# Edits to a minibinder against a Gemmatimonadetes phosphohistidine phosphatase

Target phosphatase: MNLYLVRHGQAKSETLDPERPLTDVGVQTATRVARFLGKGEHVSVAEIRHSTKLRARQTAEIFSAEAGLRAPLLEMSGLEPMADVVANAAELSHVSHDLMIVGHLPHLSRLASLLVTGNADFDAFSFRECSVLHLRREEDGAREVWRVVWLLYPGLIGRL

Starting binder, 72 residues: MVYFTDDDDNPRSVTLYNLEKNESYTVYLYYFSGGDIKYKEYDFTTTDSDGQSKTLESEKDIFMIRIERRRQ

Here is the predicted structure of the unmutated complex.
């Protein structure tokens, strides 16, 4: 089972716009990352989940369109920045299809740390806006474990 | 576990920790050079000890890391 954890793109400050949509840079970065995933990594998922925040929805929409993902987008509660990672990790153990989640810090970092190390507070992963962490749930003897496949940490990817 | 040890804008090193013992890894660090995407490959094998870590360094800013385990 492949899980892709995505931090939303750069968003406008609340002062500038209370809805905090993506900035032009946020849209550009999300577009370029999504194209890289579709062409370079051949990412495929059966479902895309995103938080209720506009910036997460916009990022999910860009990723779906620009990576050529043919999966339903589901807006979900429980993916907010301070959401319960223990509940989310427990639910993910029952998911058998490949999944993308678009969300926020610190929730994404804590969730990834909990899945991979068993400790949400381990601070095991660096995320910036439009970062994508590919985790895979694998069999390891009689149990299942989560392993890191790759981490995309976009900075200068937009120079191309 | 993947941790960039430099600031978020110019990541030049990455630390992998809690590596599995007795495993052969191939790790790819991706960077831009002259407008092209390039990577550097690191091969290593862990010892029979728990909790191992490995720090990999780059002369260029890293934008992606891939971790592969090789079967013996």

The site centered on the target strand from Arg147 to Tyr153, which paired with the binder's sixth strand through backbone hydrogen bonds. On one side lay the target loop from Phe122 to Arg128, met by the binder's first strand. On the other lay the target's helical Phe36 and Glu41 and its C-terminal tail. All structures here were modeled, and the effects on binding are estimates that no experiment has tested.

## Phe4His and Asp36Tyr

These edits gave a large predicted loss and were dropped. The binder's Phe4 had packed against target Leu151 and Tyr153, whereas the more polar histidine made no lasting contact. Binder position 36 had no steady target partner in either form, so the poorly compensated loss of hydrophobic packing was the likelier cause.

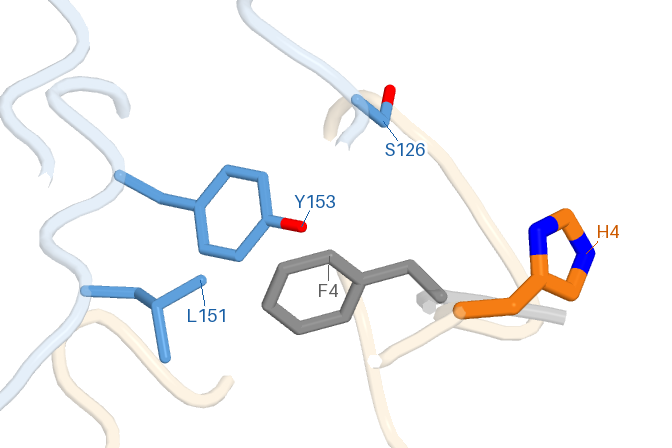
Phe4His near target Ser126, Leu151 and Tyr153, with the old side chain gray, the new one orange and target residues blue. Only one of the repeated predictions is pictured each time, with dashes for its possible hydrogen bonds; the text counts only contacts that most of the models share.

## Val2Ile and Met64Phe

Predicted binding was essentially unchanged, and the starting sequence remained the working design. The binder's Ile2 additionally reached target Val148. Its Phe64 kept methionine's contacts with target Phe36, Glu41, Trp150 and Leu152 and added Leu151, suggesting that this largely hydrophobic patch had room for a ring.

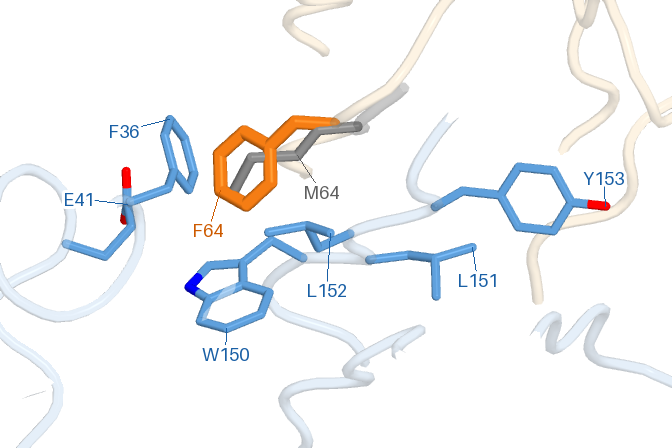
Met64Phe among target Phe36, Glu41, Trp150 and Leu152.

## Met64Phe and Ile65Leu

This pair was expected to hurt and was not kept. The binder's Phe64 covered the same patch as methionine, and Leu65 retained the backbone bond to target Leu151. Since Phe64 had just been tolerated, albeit with another partner, suspicion fell on Leu65: leucine suits a strand less well than β-branched isoleucine.

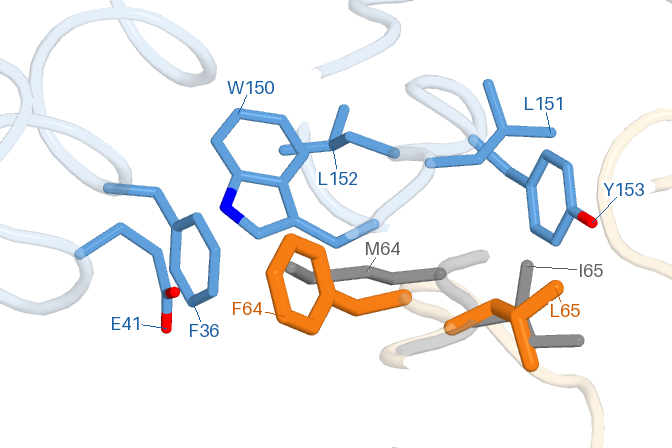
Met64Phe and Ile65Leu beside target Phe36, Trp150, Leu151 and Leu152.

## Met1Leu, Phe32Tyr and Arg69Gln

The calculation was indifferent to these edits, so the working design stood. The binder's Leu1 traded target Val116 for Phe125, and Tyr32 exchanged target Leu156 and Ile157 for Arg159 while keeping Leu160. Binder Gln69 lost the salt bridge to target Glu138, but replaced a like-charge approach to target Arg147 with a hydrogen bond. These exchanges may have balanced out.

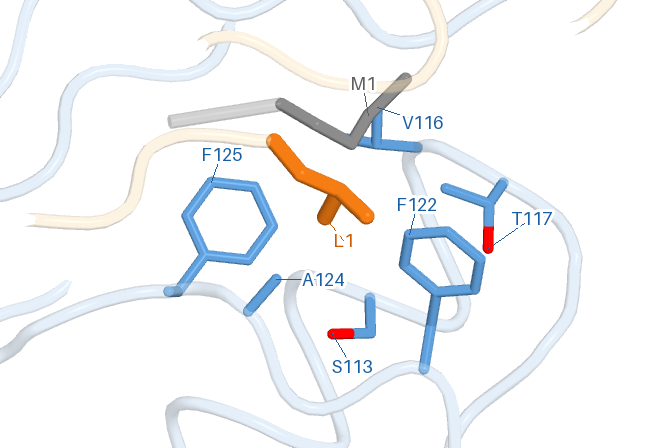
Met1Leu near target Val116, Thr117, Phe122, Ala124 and Phe125.

## Met64Thr and Ile65Leu

The result was a large predicted loss, with no reliable binding pose, and the pair was discarded. Leu65 had done less harm beside Phe64, which implicated the binder's Thr64. It was probably too short and polar to cover target Phe36, Trp150 and Leu152 as methionine had.

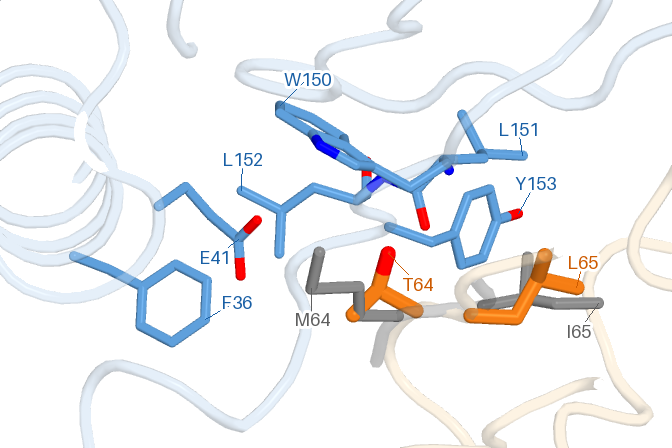
Met64Thr and Ile65Leu, overlaid on the earlier pose, near target Phe36, Trp150, Leu151 and Leu152.

## Glu20Leu, Ile65Trp and Arg66Leu

The calculation strongly disfavored this design, which could not be placed with confidence and went no further. Leucines could not reproduce the salt bridges from binder Glu20 to target Arg147 and from binder Arg66 to target Glu41. A bulky tryptophan also landed in the middle of the binder's pairing strand. Any of these could have been responsible.

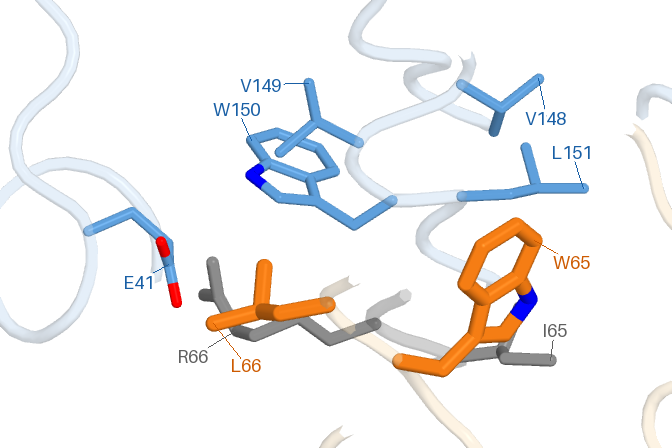
Ile65Trp and Arg66Leu beside target Glu41, Trp150 and Leu151.

## Asp36Met and Met64Asn

These edits were predicted to diminish binding sharply and were dropped. Again no convincing pose emerged. The binder's Asp36 had made no steady target contact, so the likelier culprit was Asn64, another small polar residue where methionine had packed against the target's hydrophobic patch.

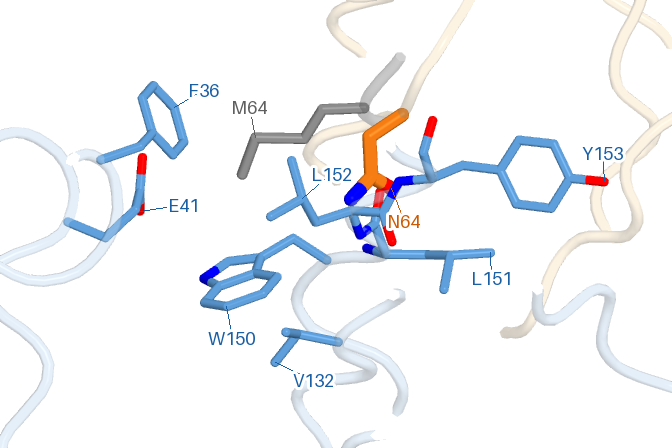
Met64Asn, overlaid on the earlier pose, near target Phe36, Glu41, Trp150 and Leu152.

## Tyr3Ile, Phe4Lys and Asp8Glu

This combination gave a predicted gain and became the working design. The binder's Tyr3 had only grazed the target loop, whereas Ile3 formed a backbone bond with target Ala124 and packed against Phe125 and Leu151. Binder Lys4 gave up phenylalanine's packing for a salt bridge and hydrogen bond with target Asp123, while Glu8 formed a salt bridge with target Arg128.

Binder Thr5 and Ile65 also met target Tyr153. Both former partners of Phe4 thus gained new cover, which may explain why its removal was affordable here, though no edit could be credited alone.

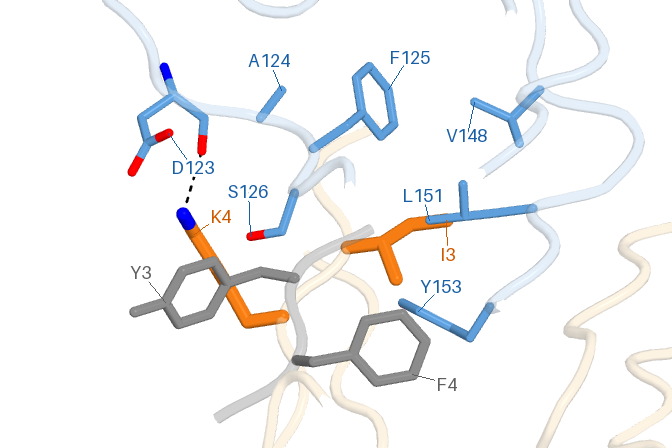
Tyr3Ile and Phe4Lys near target Asp123, Ala124, Phe125, Leu151 and Tyr153.

## Ile3Val, Met64Leu and Arg66Glu

The set was expected to hurt considerably and was not carried forward. The binder's Val3 kept isoleucine's contacts, and Leu64 lost only target Glu41. Binder Glu66 still lay against target Trp150, but now put a negative charge beside target Glu41, where arginine had formed a salt bridge. That reversal was the most plausible cause.

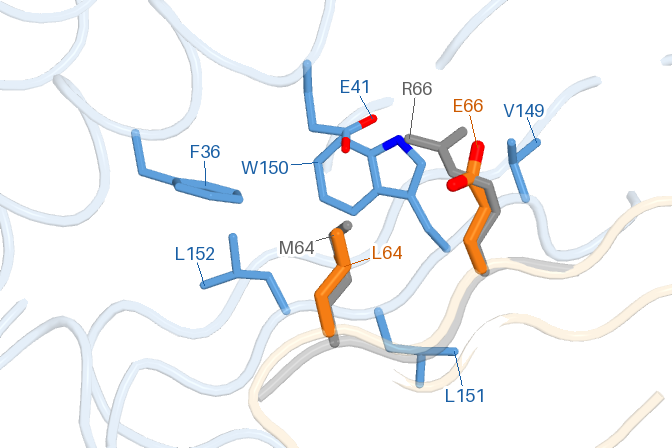
Met64Leu and Arg66Glu beside target Phe36, Glu41, Trp150 and Leu152.

## Arg66Trp and Ile67Met

A large predicted loss ruled this pair out. The binder's Trp66 packed against target His42 and Trp150, but could not pair with the charge of Glu41. Binder Met67 kept isoleucine's contacts with target Val148 and Val149, while Ile3 slipped off target Leu151. Aromatic packing apparently did not replace the salt bridge, although Met67 may have contributed.

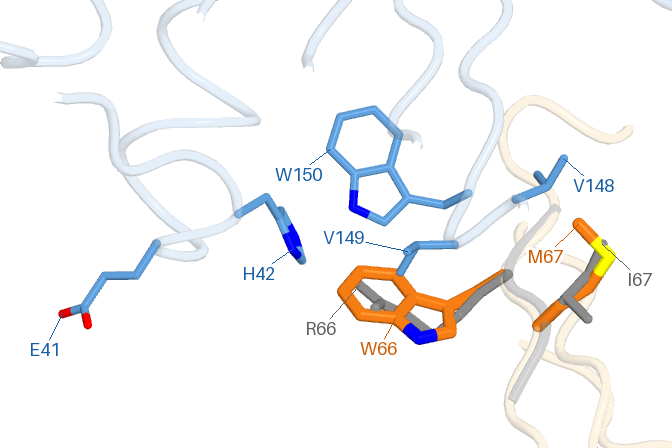
Arg66Trp and Ile67Met near target Glu41, His42, Val148, Val149 and Trp150.

## Lys4Pro and Glu8Met

The calculation heavily disfavored these edits, and neither was kept. They removed the binder's salt bridges to target Asp123 and Arg128, although Met8 still hydrogen-bonded to Arg128 through backbone. Proline lacks an amide hydrogen and may have distorted the binder's first strand, since neighboring Ile3 lost target Phe125 and Leu151.

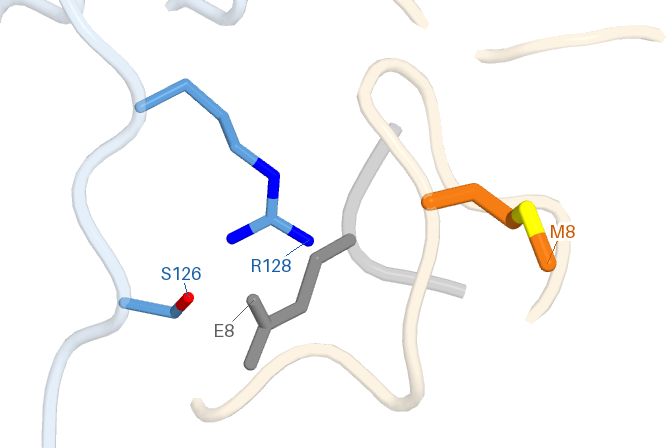
Glu8Met beside target Ser126 and Arg128.

## Val2Tyr and Phe63Met

This pair was predicted to diminish binding greatly and was set aside. Locally little looked amiss: binder Tyr2 added target Phe125, while Met63 kept the backbone bond to target Tyr153 and added Leu156. However, binder Ile3 lost target Phe125 and Leu151, and Ile65 lost Tyr153. The larger Tyr2 may have displaced its neighbor, or methionine may have packed less firmly than the ring.

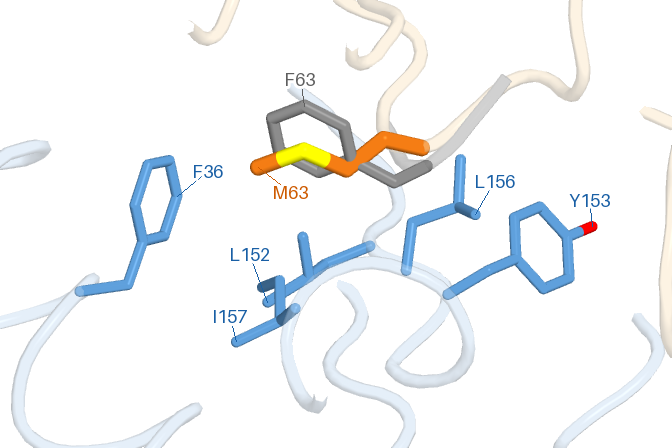
Phe63Met among target Phe36, Tyr153, Leu156 and Ile157.

## Phe32Val, Phe63Val and Arg66Trp

These edits were expected to hurt badly, and the working design stayed as it was. Shrinking the binder's rings cost Val32 its contact with target Ile157 and Val63 its contact with target Phe36. Binder Trp66 again gave up the salt bridge to target Glu41, so weaker packing and lost charge pairing could not be separated.

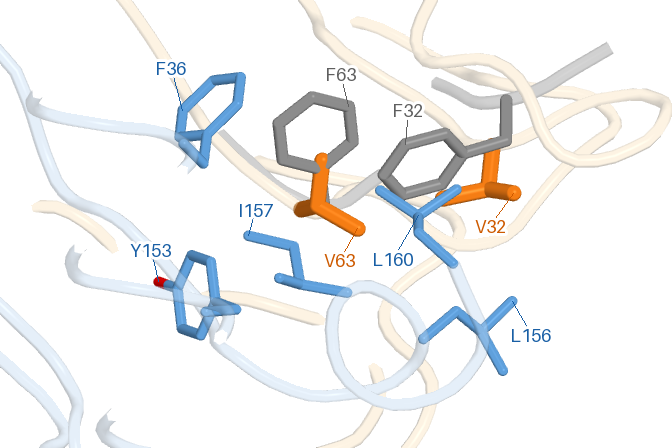
Phe32Val and Phe63Val near target Phe36, Leu156, Ile157 and Leu160.

## Glu20Asp and Ile67Met

Both edits were dropped after a large predicted loss. The binder's shorter Asp20 scarcely reached target Arg147, losing glutamate's salt bridge. Binder Met67 again preserved the local contacts, and Ile3 again left target Leu151. The recurrence hinted that a long, unbranched residue at position 67 disturbed nearby packing.

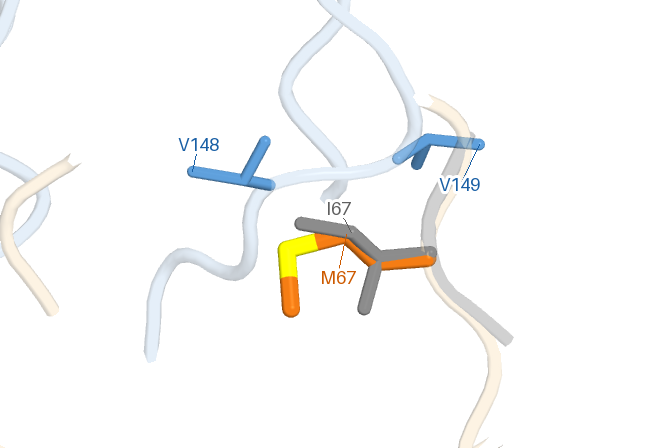
Ile67Met beside target Val148 and Val149.

## Thr5Ile and Ile67Val

This pair was predicted to boost binding and became the working design. The binder's Ile5 kept threonine's contact with target Tyr153 and added packing and a backbone hydrogen bond at target Ser126. Binder Val67 retained its backbone bond to target Val149 but released Val148, which binder Ile3 picked up.

Ile3 also moved its backbone bond from target Ala124 to Ser126, and binder Lys4 let go of target Asp123. The first strand seemed to have reseated itself, perhaps helped by more hydrophobic surface at position 5 and less bulk at 67.

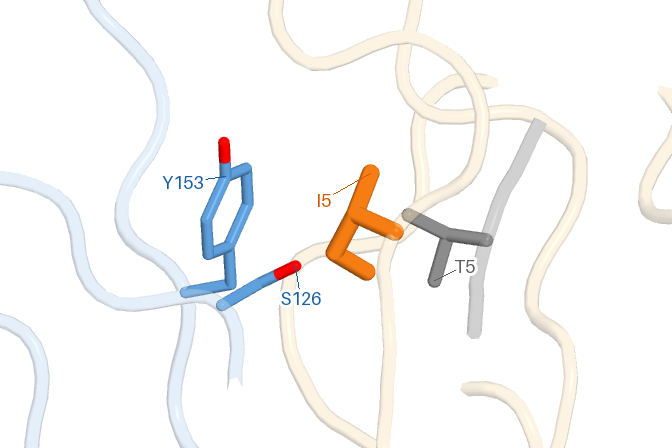
Thr5Ile beside target Ser126 and Tyr153.

## Glu8Arg and Ile65Lys

These edits were strongly disfavored by the calculation, gave no dependable pose and were discarded. The binder's Glu8 had lain against target Tyr153 and hydrogen-bonded to Arg128, which an arginine would probably repel. Binder Lys65 put a flexible, charged residue into the strand opposite target Leu151. Either change could have unsettled the interface.

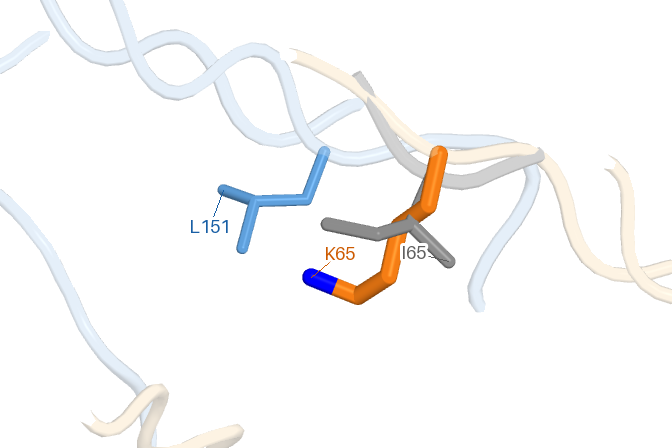
Ile65Lys, overlaid on the earlier pose, beside target Leu151.

## Ile3Phe, Pro11Val and Glu20Asp

This set brought a predicted loss and was not kept. The binder's Phe3 still packed against target Val148 and Leu151, but its backbone bond shifted from Ser126 to Phe125. Binder Val11 kept proline's contact with target Tyr153. Asp20 once more fell short of a salt bridge with target Arg147, while binder Tyr17 and Asn18 lost target Phe122 and Thr117, respectively. The short aspartate was a plausible contributor.

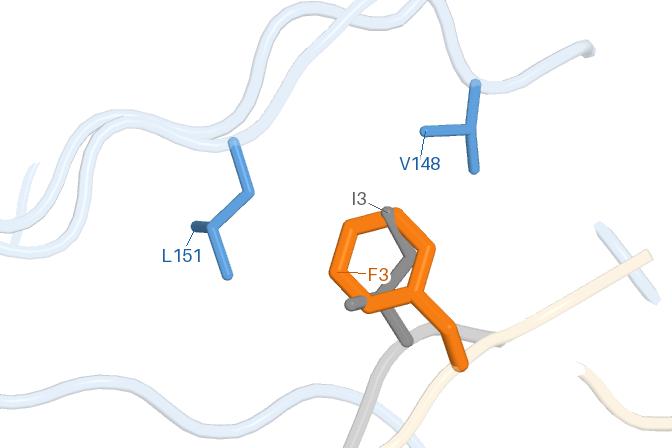
Ile3Phe against target Val148 and Leu151.

## Lys4Leu and Tyr17Arg

No appreciable change in binding was predicted, and the working design was retained. The binder's Lys4 had by now only brushed the target loop, and leucine packed against target Asp123. Binder Arg17 exchanged tyrosine's packing on target Phe122 for a salt bridge with Asp123, apparently a roughly even trade.

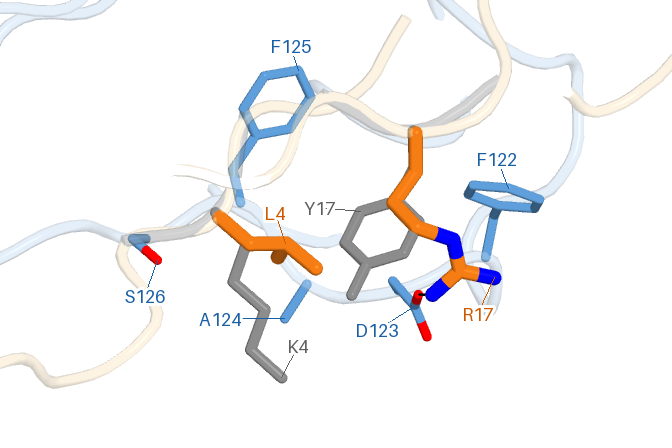
Lys4Leu and Tyr17Arg near target Phe122, Asp123, Ala124 and Ser126.

## Glu20Arg, Ile37Ala and Ile65Met

These edits were expected to hurt and were dropped. The binder's Arg20 gained a salt bridge with target Asp140 but faced a like charge in Arg147, reversing glutamate's arrangement. Binder Ala37 lost only a glancing contact with target Phe36, and Met65 kept the backbone bond to target Leu151. Arg147 may have been the better charge partner, though losing β-branching at position 65 could also have mattered.

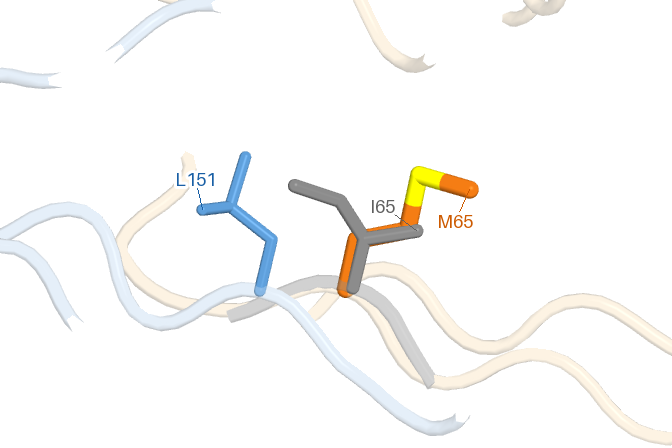
Ile65Met beside target Leu151.

## The final design and what the target wants

The best design carried Tyr3Ile, Phe4Lys, Thr5Ile, Asp8Glu and Ile67Val. It showed a large predicted gain over the start, with a confidently modeled interface.

Final binder: MVIKIDDEDNPRSVTLYNLEKNESYTVYLYYFSGGDIKYKEYDFTTTDSDGQSKTLESEKDIFMIRVERRRQ

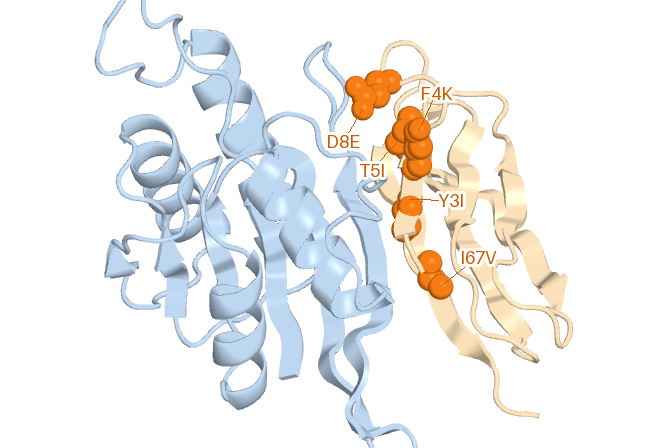
The final complex, with the target pale blue, the binder pale orange and side chains that differ from the start as orange spheres.

The predictions favored a binder strand paired with target Val149, Leu151 and Tyr153, carrying β-branched residues at binder positions 65 and 67. Beside these, they favored phenylalanine at 63 and a large hydrophobic residue, methionine or phenylalanine, at 64 to cover target Phe36, Trp150 and Leu152. On the binder's first strand, isoleucines at 3 and 5 suited target Val148, Leu151 and Tyr153 while hydrogen-bonding to Ser126.

Around this core, the calculation preferred binder Arg66 opposite target Glu41, Glu20 long enough to reach target Arg147, and an acidic residue at 8 near target Arg128. Binder positions 1, 17 and 69 appeared more forgiving, as did 4 once Ile3 and Ile5 were in place.

The predictions argued against small polar residues at binder position 64, replacing Ile65, methionine at 67, proline in the first strand, and shortening or reversing those charged side chains. Because edits always came in groups, these preferences remain inferences from combinations.